Researcher: The target is ATP synthase subunit delta from Lactobacillales: MKLSKYEVGKRYGKAIFELAVENDCLAQTHQELLELKSIFEKMPEIGLLLTDVRLDTTKKQAIVDVLTKDCSNLVKESAQVIFENSRFVEFPYIVDSFTKLYNEEFAILEGTVITAVPLSAQQKAKLEEKILAKFGLKSAELKEIVDPSIIGGVIVEANHQVIDGSLKTQLENIKAKLL

The starting antibody Fv is: VH: EVQLVQSGAEVKKPGASVKVSCKASGYTITDYAIYWVRQAPGQGLEWIGEIDLELDTINFNEKFKSRATLTVDTSTSTAYLELSSLRSEDTAVYYCARVGRDTYWGQGTLVTVSS VL: DIQMTQSPSSLSASVGDRVTITCKASQNILFALAWFQQKPGKAPKGLIRSADTLESGVPSRFSGSGSGTDFTLTISSLQPEDFATYYCQQYFSFPYTFGQGTKVEIK

Modelled complex:
Amino acid sequence: MKLSKYEVGKRYGKAIFELAVENDCLAQTHQELLELKSIFEKMPEIGLLLTDVRLDTTKKQAIVDVLTKDCSNLVKESAQVIFENSRFVEFPYIVDSFTKLYNEEFAILEGTVITAVPLSAQQKAKLEEKILAKFGLKSAELKEIVDPSIIGGVIVEANHQVIDGSLKTQLENIKAKLL
Amino acid sequence: EVQLVQSGAEVKKPGASVKVSCKASGYTITDYAIYWVRQAPGQGLEWIGEIDLELDTINFNEKFKSRATLTVDTSTSTAYLELSSLRSEDTAVYYCARVGRDTYWGQGTLVTVSS
Amino acid sequence: DIQMTQSPSSLSASVGDRVTITCKASQNILFALAWFQQKPGKAPKGLIRSADTLESGVPSRFSGSGSGTDFTLTISSLQPEDFATYYCQQYFSFPYTFGQGTKVEIK
């Protein structure tokens, strides 16, 4: 029974996503898959060639090796499985399915930054860089909320986590300990 | 043994349609792409298109896209090329081929388009 | 469309000669190149795929080489049954295209 391109993409994309979660490399894996997808979009012939029975397996393998030479072992191994199952025609759909799961994990995690005073552009850029690194995001959408009641410091809400570095919370914690 | 057997010669008038059959035996027809290629008298080979049931794709040479239809009847293991709005320059031998590590060709079907 | 240009268009040769036919693609096709032999009144016969891999049952006197845009079919010692027309075909990108053919005739 032949699977549709959507069904193939969903199954392979989910499998790769789960492996990337288990190995704590979601962001790197996503970046590498997106880079590979761009090659297949620019040269869609590659997907057809990798499944073409007239092309020798050794020559197809050489193409796969060149495409993935700079990729992580997880992506190399994933590409090898896709190749061995003749699924590279569906590769863009596989990446799209991975991306959907990636975005579900992190898209609901839009970042909110709560500060006592407005951040400068330089301060925003530095904070975004730290959040990208901490949560493994490729890009961040940070909504700034200025709330003088926190007195000072920064509260970051992203990835269903709250990192509260506000002066208000530090004072409330000291107060709670004196009781 | 892999074998492709095509339907017999056809004589058609301009404006008519022709449907050439290609019966496959010795393998599962859904496992390989089927090419259609034609050869006008004294001329070279011209790729018309392919149908690939494994990939669920049909691809045409743009020259034929508006007039050609490729189908496969899996119950009879038979591929079909239908070419409509025939012109005298469509006079040719039409071949089917199963393409893989080894290539198998039908014997050819002469289609003559004349008034 | 990718144009496939064969050289020469025809040649005359004697039994035992080494024959070389070239095929040039208008753009890089990697190694997605096949060679076919056709005798008058007959269907084509597959010779080579992947630029250099012989199909089953093809005599070892046939060989292919090349990648990218320039490809060569060589018959190391021409036999009487090798007088035919030879076609290259690219299968890198749709529409797949054939070269115009090279007729190998007896001298």

Where do they meet?

Modeller: Around the target loop from D52 to D56 and nearby helical residues, including E45, L48, L49, K59 and I63. Binder residues carry VH or VL, target residues carry no prefix, and numbering is sequential along each chain. All structures and binding outcomes here come from computation, and none is measured.

Researcher: The first round is VH V99Y, in CDR-H3, where the valine rests against R54. What happens?

Modeller: Predicted binding is weaker. The variant has no reliable placement, so the contacts cannot say why. The starting design remains the incumbent, the best so far, on which each round builds.

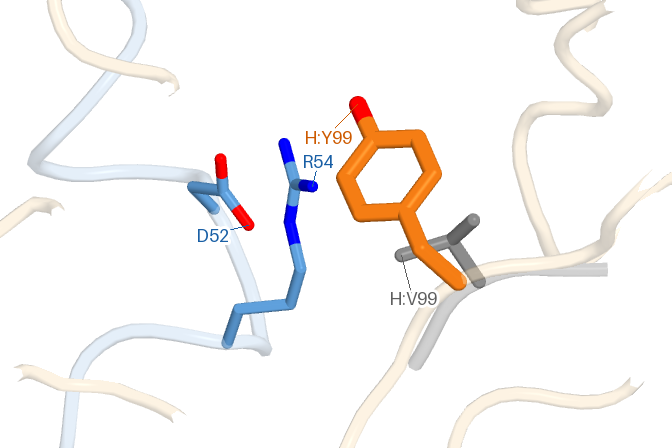
VH V99Y near D52 and R54, with the old side chain gray, the new one orange and target residues blue. Each close-up shows one of several predicted models, with close polar atoms joined by dashes; only those that persist from model to model count as bonds in the text.

Researcher: What about VL R49Q+Y91S? Framework VL R49 and VL Y91 in CDR-L3 both touch R54 and hydrogen-bond to its backbone. The arginine also pairs with D56, and the tyrosine touches D52.

Modeller: The pair comes out behind in the prediction. Its pose is uncertain; shortening two neighbors of R54 may remove support, but neither can be blamed alone.

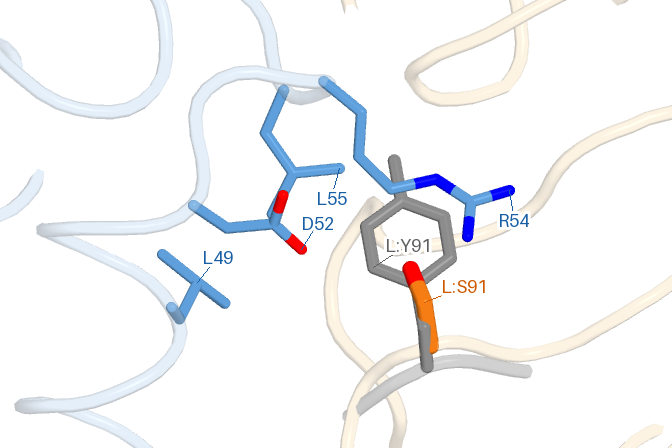
VL Y91S with L49, D52, R54 and L55.

Researcher: And VH V99S+R101G? Besides the valine on R54, this changes a CDR-H3 arginine that grazes V53 and T57.

Modeller: That is a far poorer predicted binder, with no dependable pose. Lost packing or a floppier loop could be responsible.

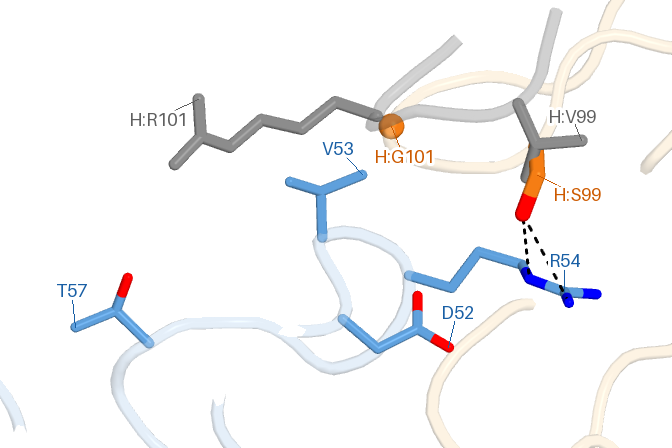
VH V99S+R101G beside D52, V53, R54 and T57.

Researcher: VL R49E reverses the charge of the residue lying against R54 and salt-bridging D56. How does it fare?

Modeller: It is predicted to strengthen binding and becomes the incumbent. The glutamate still lies against R54 and now forms a salt bridge with it. Replacing repulsion between arginines with attraction probably outweighs losing the D56 bridge and the backbone hydrogen bond. Elsewhere, VL Y91 gains L49, VL T53 lets go of D56, and the like charges of VL D52 and target D56 are no longer close.

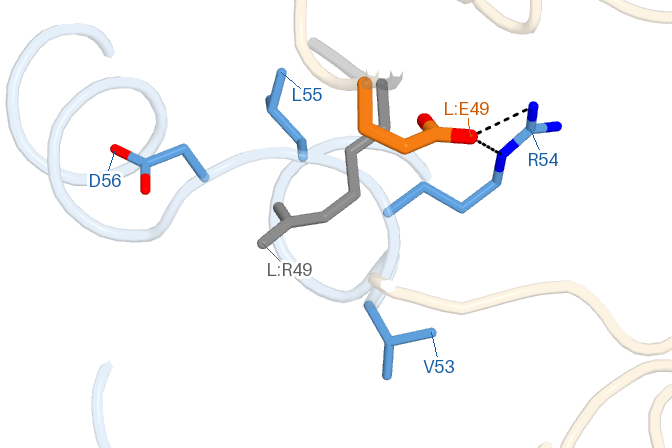
VL R49E alongside V53, R54, L55 and D56.

Researcher: VH Y35 in CDR-H1 now only brushes R54. What does VH Y35W do?

Modeller: The calculation disfavors it. Tryptophan does settle against R54, but VL Y91 loses L49. The larger ring may gain its contact by disturbing the fit nearby.

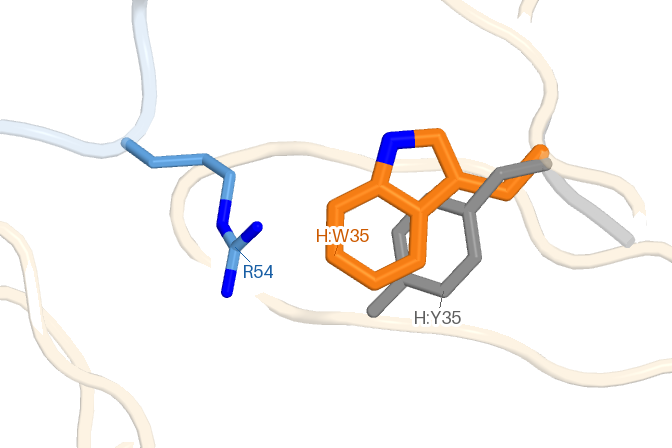
VH Y35W next to R54.

Researcher: How does VH V99Y do with VL E49 in place? The valine still contacts R54.

Modeller: It comes out far behind in the prediction, again without a trustworthy pose. The new salt bridge apparently does not make tyrosine acceptable here.

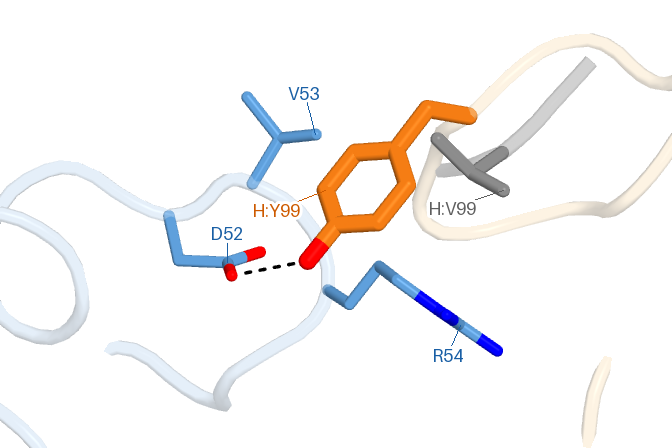
VH V99Y with D52, V53 and R54.

Researcher: Take VL F31W+F92R. VL F31 in CDR-L1 lies against L55, K59 and I63, while VL F92 in CDR-L3 covers M43, E45 and L49.

Modeller: Predicted binding is much weaker, and the arrangement is unresolved. Arginine might suit E45 yet cover methionine and leucine poorly, although this round cannot separate the substitutions.

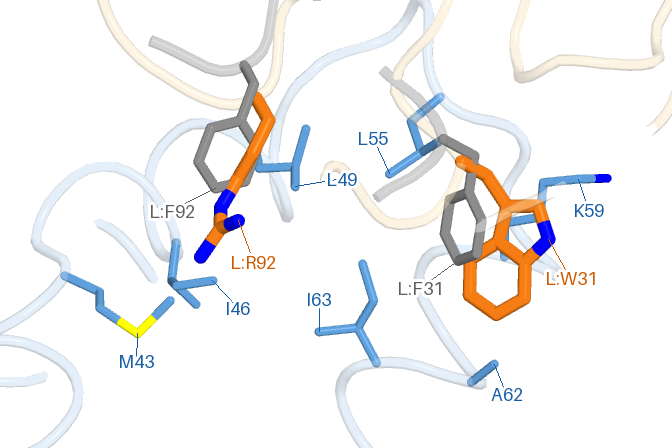
VL F31W+F92R among M43, I46, L49, L55, K59, A62 and I63.

Researcher: What of VL L30T+Y91R? The CDR-L1 leucine touches I63, and the tyrosine touches L49 and R54.

Modeller: The calculation strongly disfavors it and settles on no convincing pose. Plausibly, threonine offers I63 less nonpolar surface, while arginine brings positive charge back beside R54.

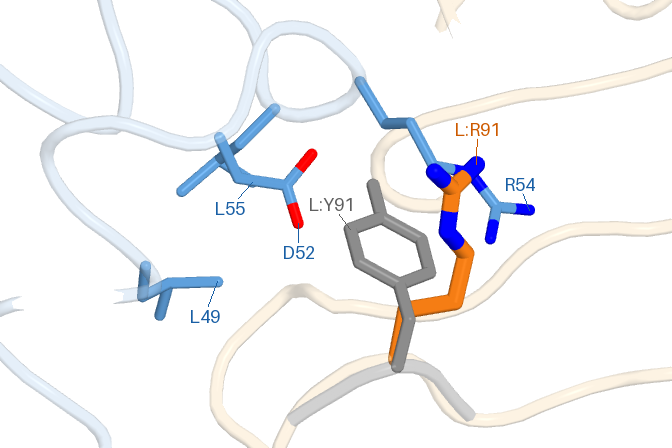
VL Y91R, with the variant laid onto the earlier design's pose, near L49, D52, R54 and L55.

Researcher: And VH V99F+VL Y91F? Both old residues meet R54, and the tyrosine also meets L49.

Modeller: This is a better predicted binder, so both substitutions are carried forward. VH F99 lies against R54, and VL F91 adds L55 to L49 and R54. VL T53 regains its hydrogen bond to D56, though VL D52 again approaches that like charge. Plain aromatic rings may suit the flat end of arginine and the neighboring leucines, but the credit belongs to the pair.

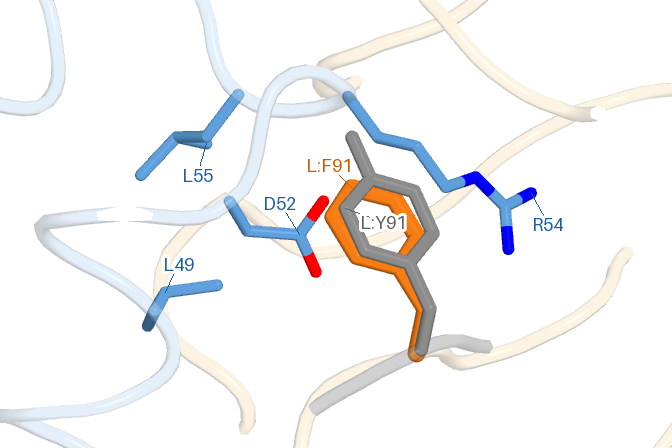
VL Y91F beside L49, D52, R54 and L55.

Researcher: Consider VH G100Y+VL Q89D. The CDR-H3 glycine skims V53 and R54, and the CDR-L3 glutamine hydrogen-bonds to R54.

Modeller: It is predicted to weaken binding greatly. Tyrosine reaches V53 and aspartate forms a salt bridge with R54, but packing is lost between VH Y32 and V53, VL E49 and R54, and VL S50 and L55. The new contacts seem to come at the expense of the surrounding fit.

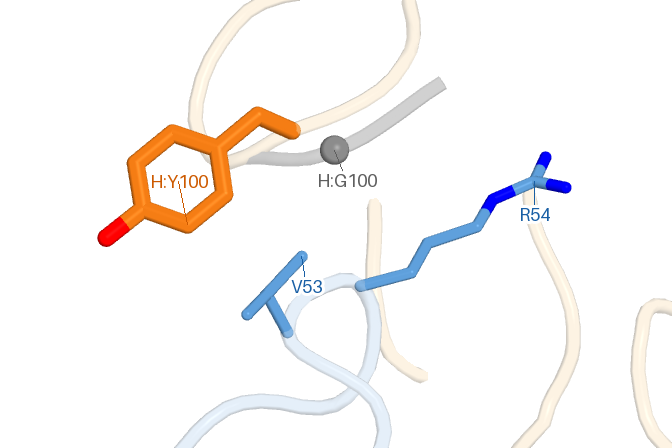
VH G100Y with V53 and R54.

Researcher: VL L30Q+F94Y changes the leucine on I63 and a CDR-L3 phenylalanine in light contact with L48. The result?

Modeller: A much poorer predicted binder, whose placement is uncertain. A polar side chain facing I63 is again a possible cost, though the added hydroxyl could also matter.

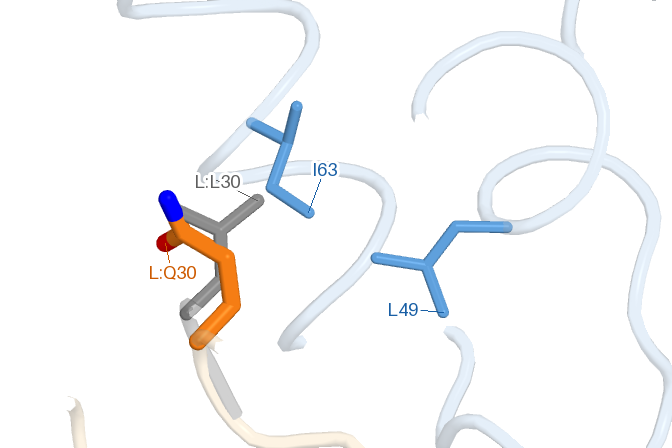
VL L30Q near L49 and I63.

Researcher: What about VL S50L+F94S? VL S50 in CDR-L2 nestles against L55, D56 and K59, with hydrogen bonds involving backbone to R54, D56 and K59. VL F94 just reaches L48.

Modeller: This falls far behind in the prediction, with no reliable geometry. Leucine lacks serine's hydroxyl and may crowd the loop, but removing the VL F94 ring could contribute too.

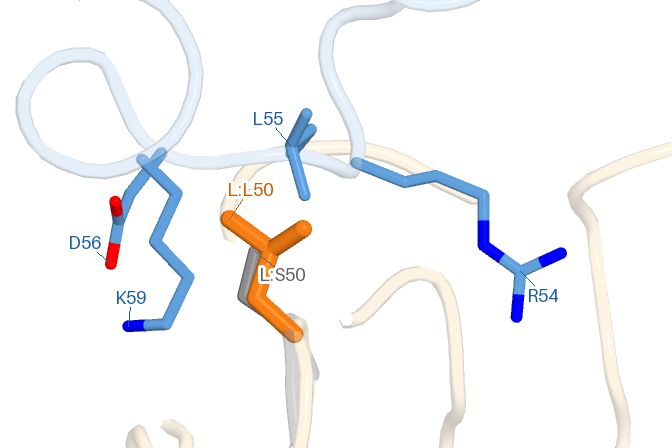
VL S50L, with the variant overlaid on the earlier design's pose, beside R54, L55, D56 and K59.

Researcher: VL S93 in CDR-L3 touches E45 and hydrogen-bonds to it. How does VL S93Y compare?

Modeller: Predicted binding is weaker. Tyrosine stays against E45 without the hydrogen bond, while VL F92 picks up I46. The short polar contact appears to be worth more than the extra packing.

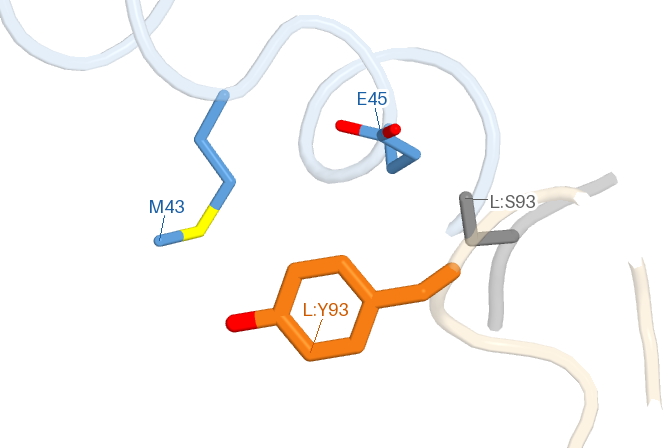
VL S93Y with M43 and E45.

Researcher: And VL F31W alone? In the incumbent, the phenylalanine leans on K59.

Modeller: It comes out ahead in the prediction and joins the incumbent. Tryptophan keeps K59 and extends to A62, so its broader ring probably covers more of the helix. That casts suspicion on VL F92R in the earlier pairing, although the background has since changed.

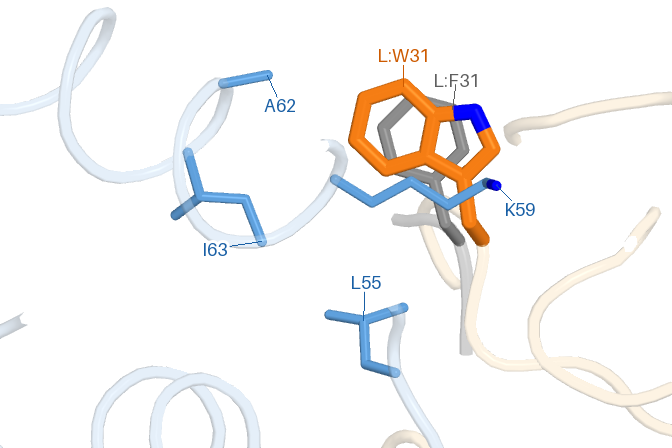
VL F31W alongside L55, K59, A62 and I63.

Researcher: VH G100 has only a glancing contact with V53. What does VH G100E bring?

Modeller: It is disfavored by the calculation. Glutamate lies against V53, a nonpolar partner that offers its charge nothing. Given the tyrosine variant too, the loop may need glycine's small size or backbone freedom.

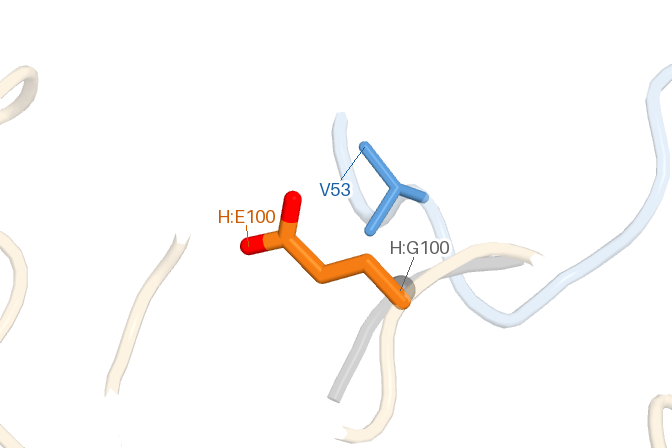
VH G100E next to V53.

Researcher: VH F99Y adds a hydroxyl to the ring on R54. What follows?

Modeller: It is predicted to weaken binding, so phenylalanine stays. Tyrosine touches both V53 and R54, and VL F91 gains D52, so the contacts do not explain the loss. A cost of burying the hydroxyl would fit every round with tyrosine here.

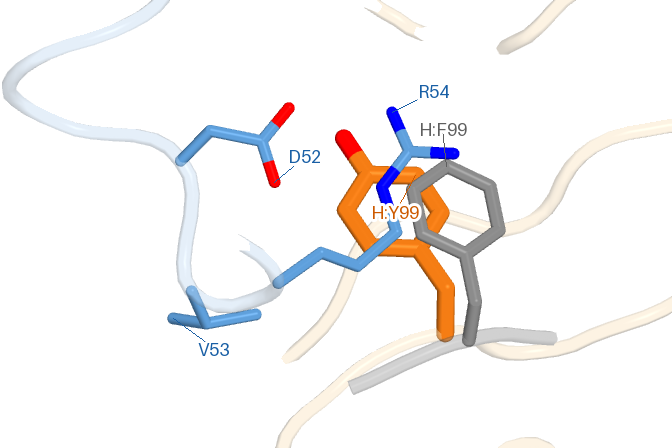
VH F99Y near D52, V53 and R54.

Researcher: What about VH T57M, in CDR-H2, where threonine makes no consistent target contact?

Modeller: Predicted binding is essentially unchanged, and the incumbent stands. Methionine reaches L48, but that contact may only repay the cost of ordering a flexible side chain.

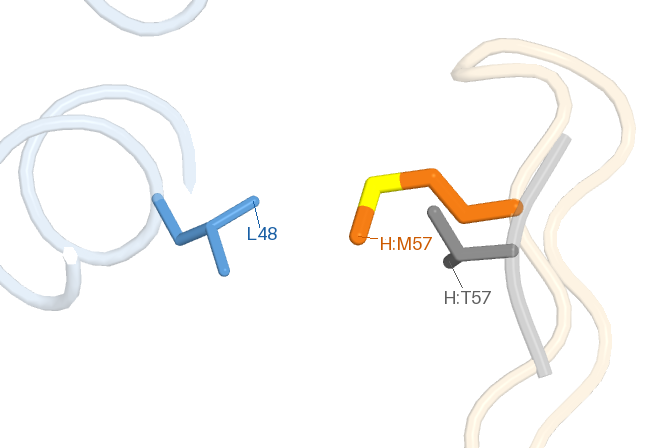
VH T57M beside L48.

Researcher: Which design is best overall?

Modeller: The one carrying VH V99F and VL F31W+R49E+Y91F. It is a far better predicted binder than the start, with a confidently modelled interface: VH: EVQLVQSGAEVKKPGASVKVSCKASGYTITDYAIYWVRQAPGQGLEWIGEIDLELDTINFNEKFKSRATLTVDTSTSTAYLELSSLRSEDTAVYYCARFGRDTYWGQGTLVTVSS VL: DIQMTQSPSSLSASVGDRVTITCKASQNILWALAWFQQKPGKAPKGLIESADTLESGVPSRFSGSGSGTDFTLTISSLQPEDFATYYCQQFFSFPYTFGQGTKVEIK

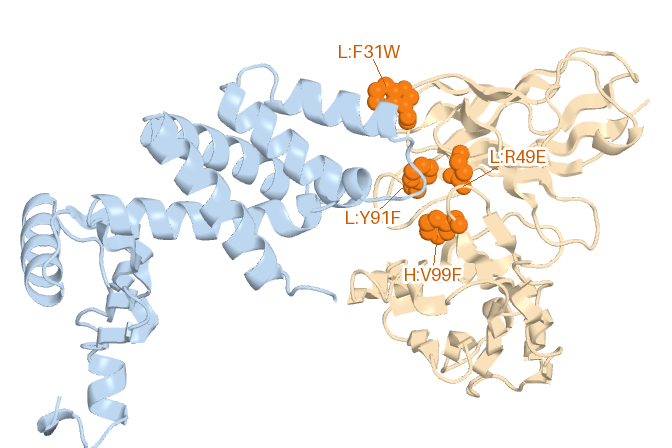
The whole final complex, with the target pale blue, the binder pale orange and side chains that differ from the start as orange spheres.

Researcher: So what does this target want from a binder?

Modeller: The predictions favor surrounding R54 with an acid at VL 49, a hydrogen-bonding glutamine at VL 89, and phenylalanines at VH 99 and VL 91, whose gain appears as a pair. Beside that, small VL S50 fits against the loop backbone, while D56 takes a hydrogen bond from VL T53 and a salt bridge from VH R101.

Around the helices, they favor nonpolar cover: VL W31 on K59 and A62, VL L30 on I63, and VL F92 on M43 and L49. VL S93 supplies a short hydrogen bond to E45. VL D52 pairs with K59 and VH E54 hydrogen-bonds to K2, though neither position is varied.

They disfavor positive charge at VL 49, tyrosine at VH 99 or VL 93, tryptophan at VH 35, and glutamate at VH 100. Paired substitutions also caution, less directly, against polar residues at VL 30, arginine at VL 91 or VL 92, and bulk at VL 50 or VH 100. Added contact alone is a poor guide, since several variants gain one and still come out behind in the prediction.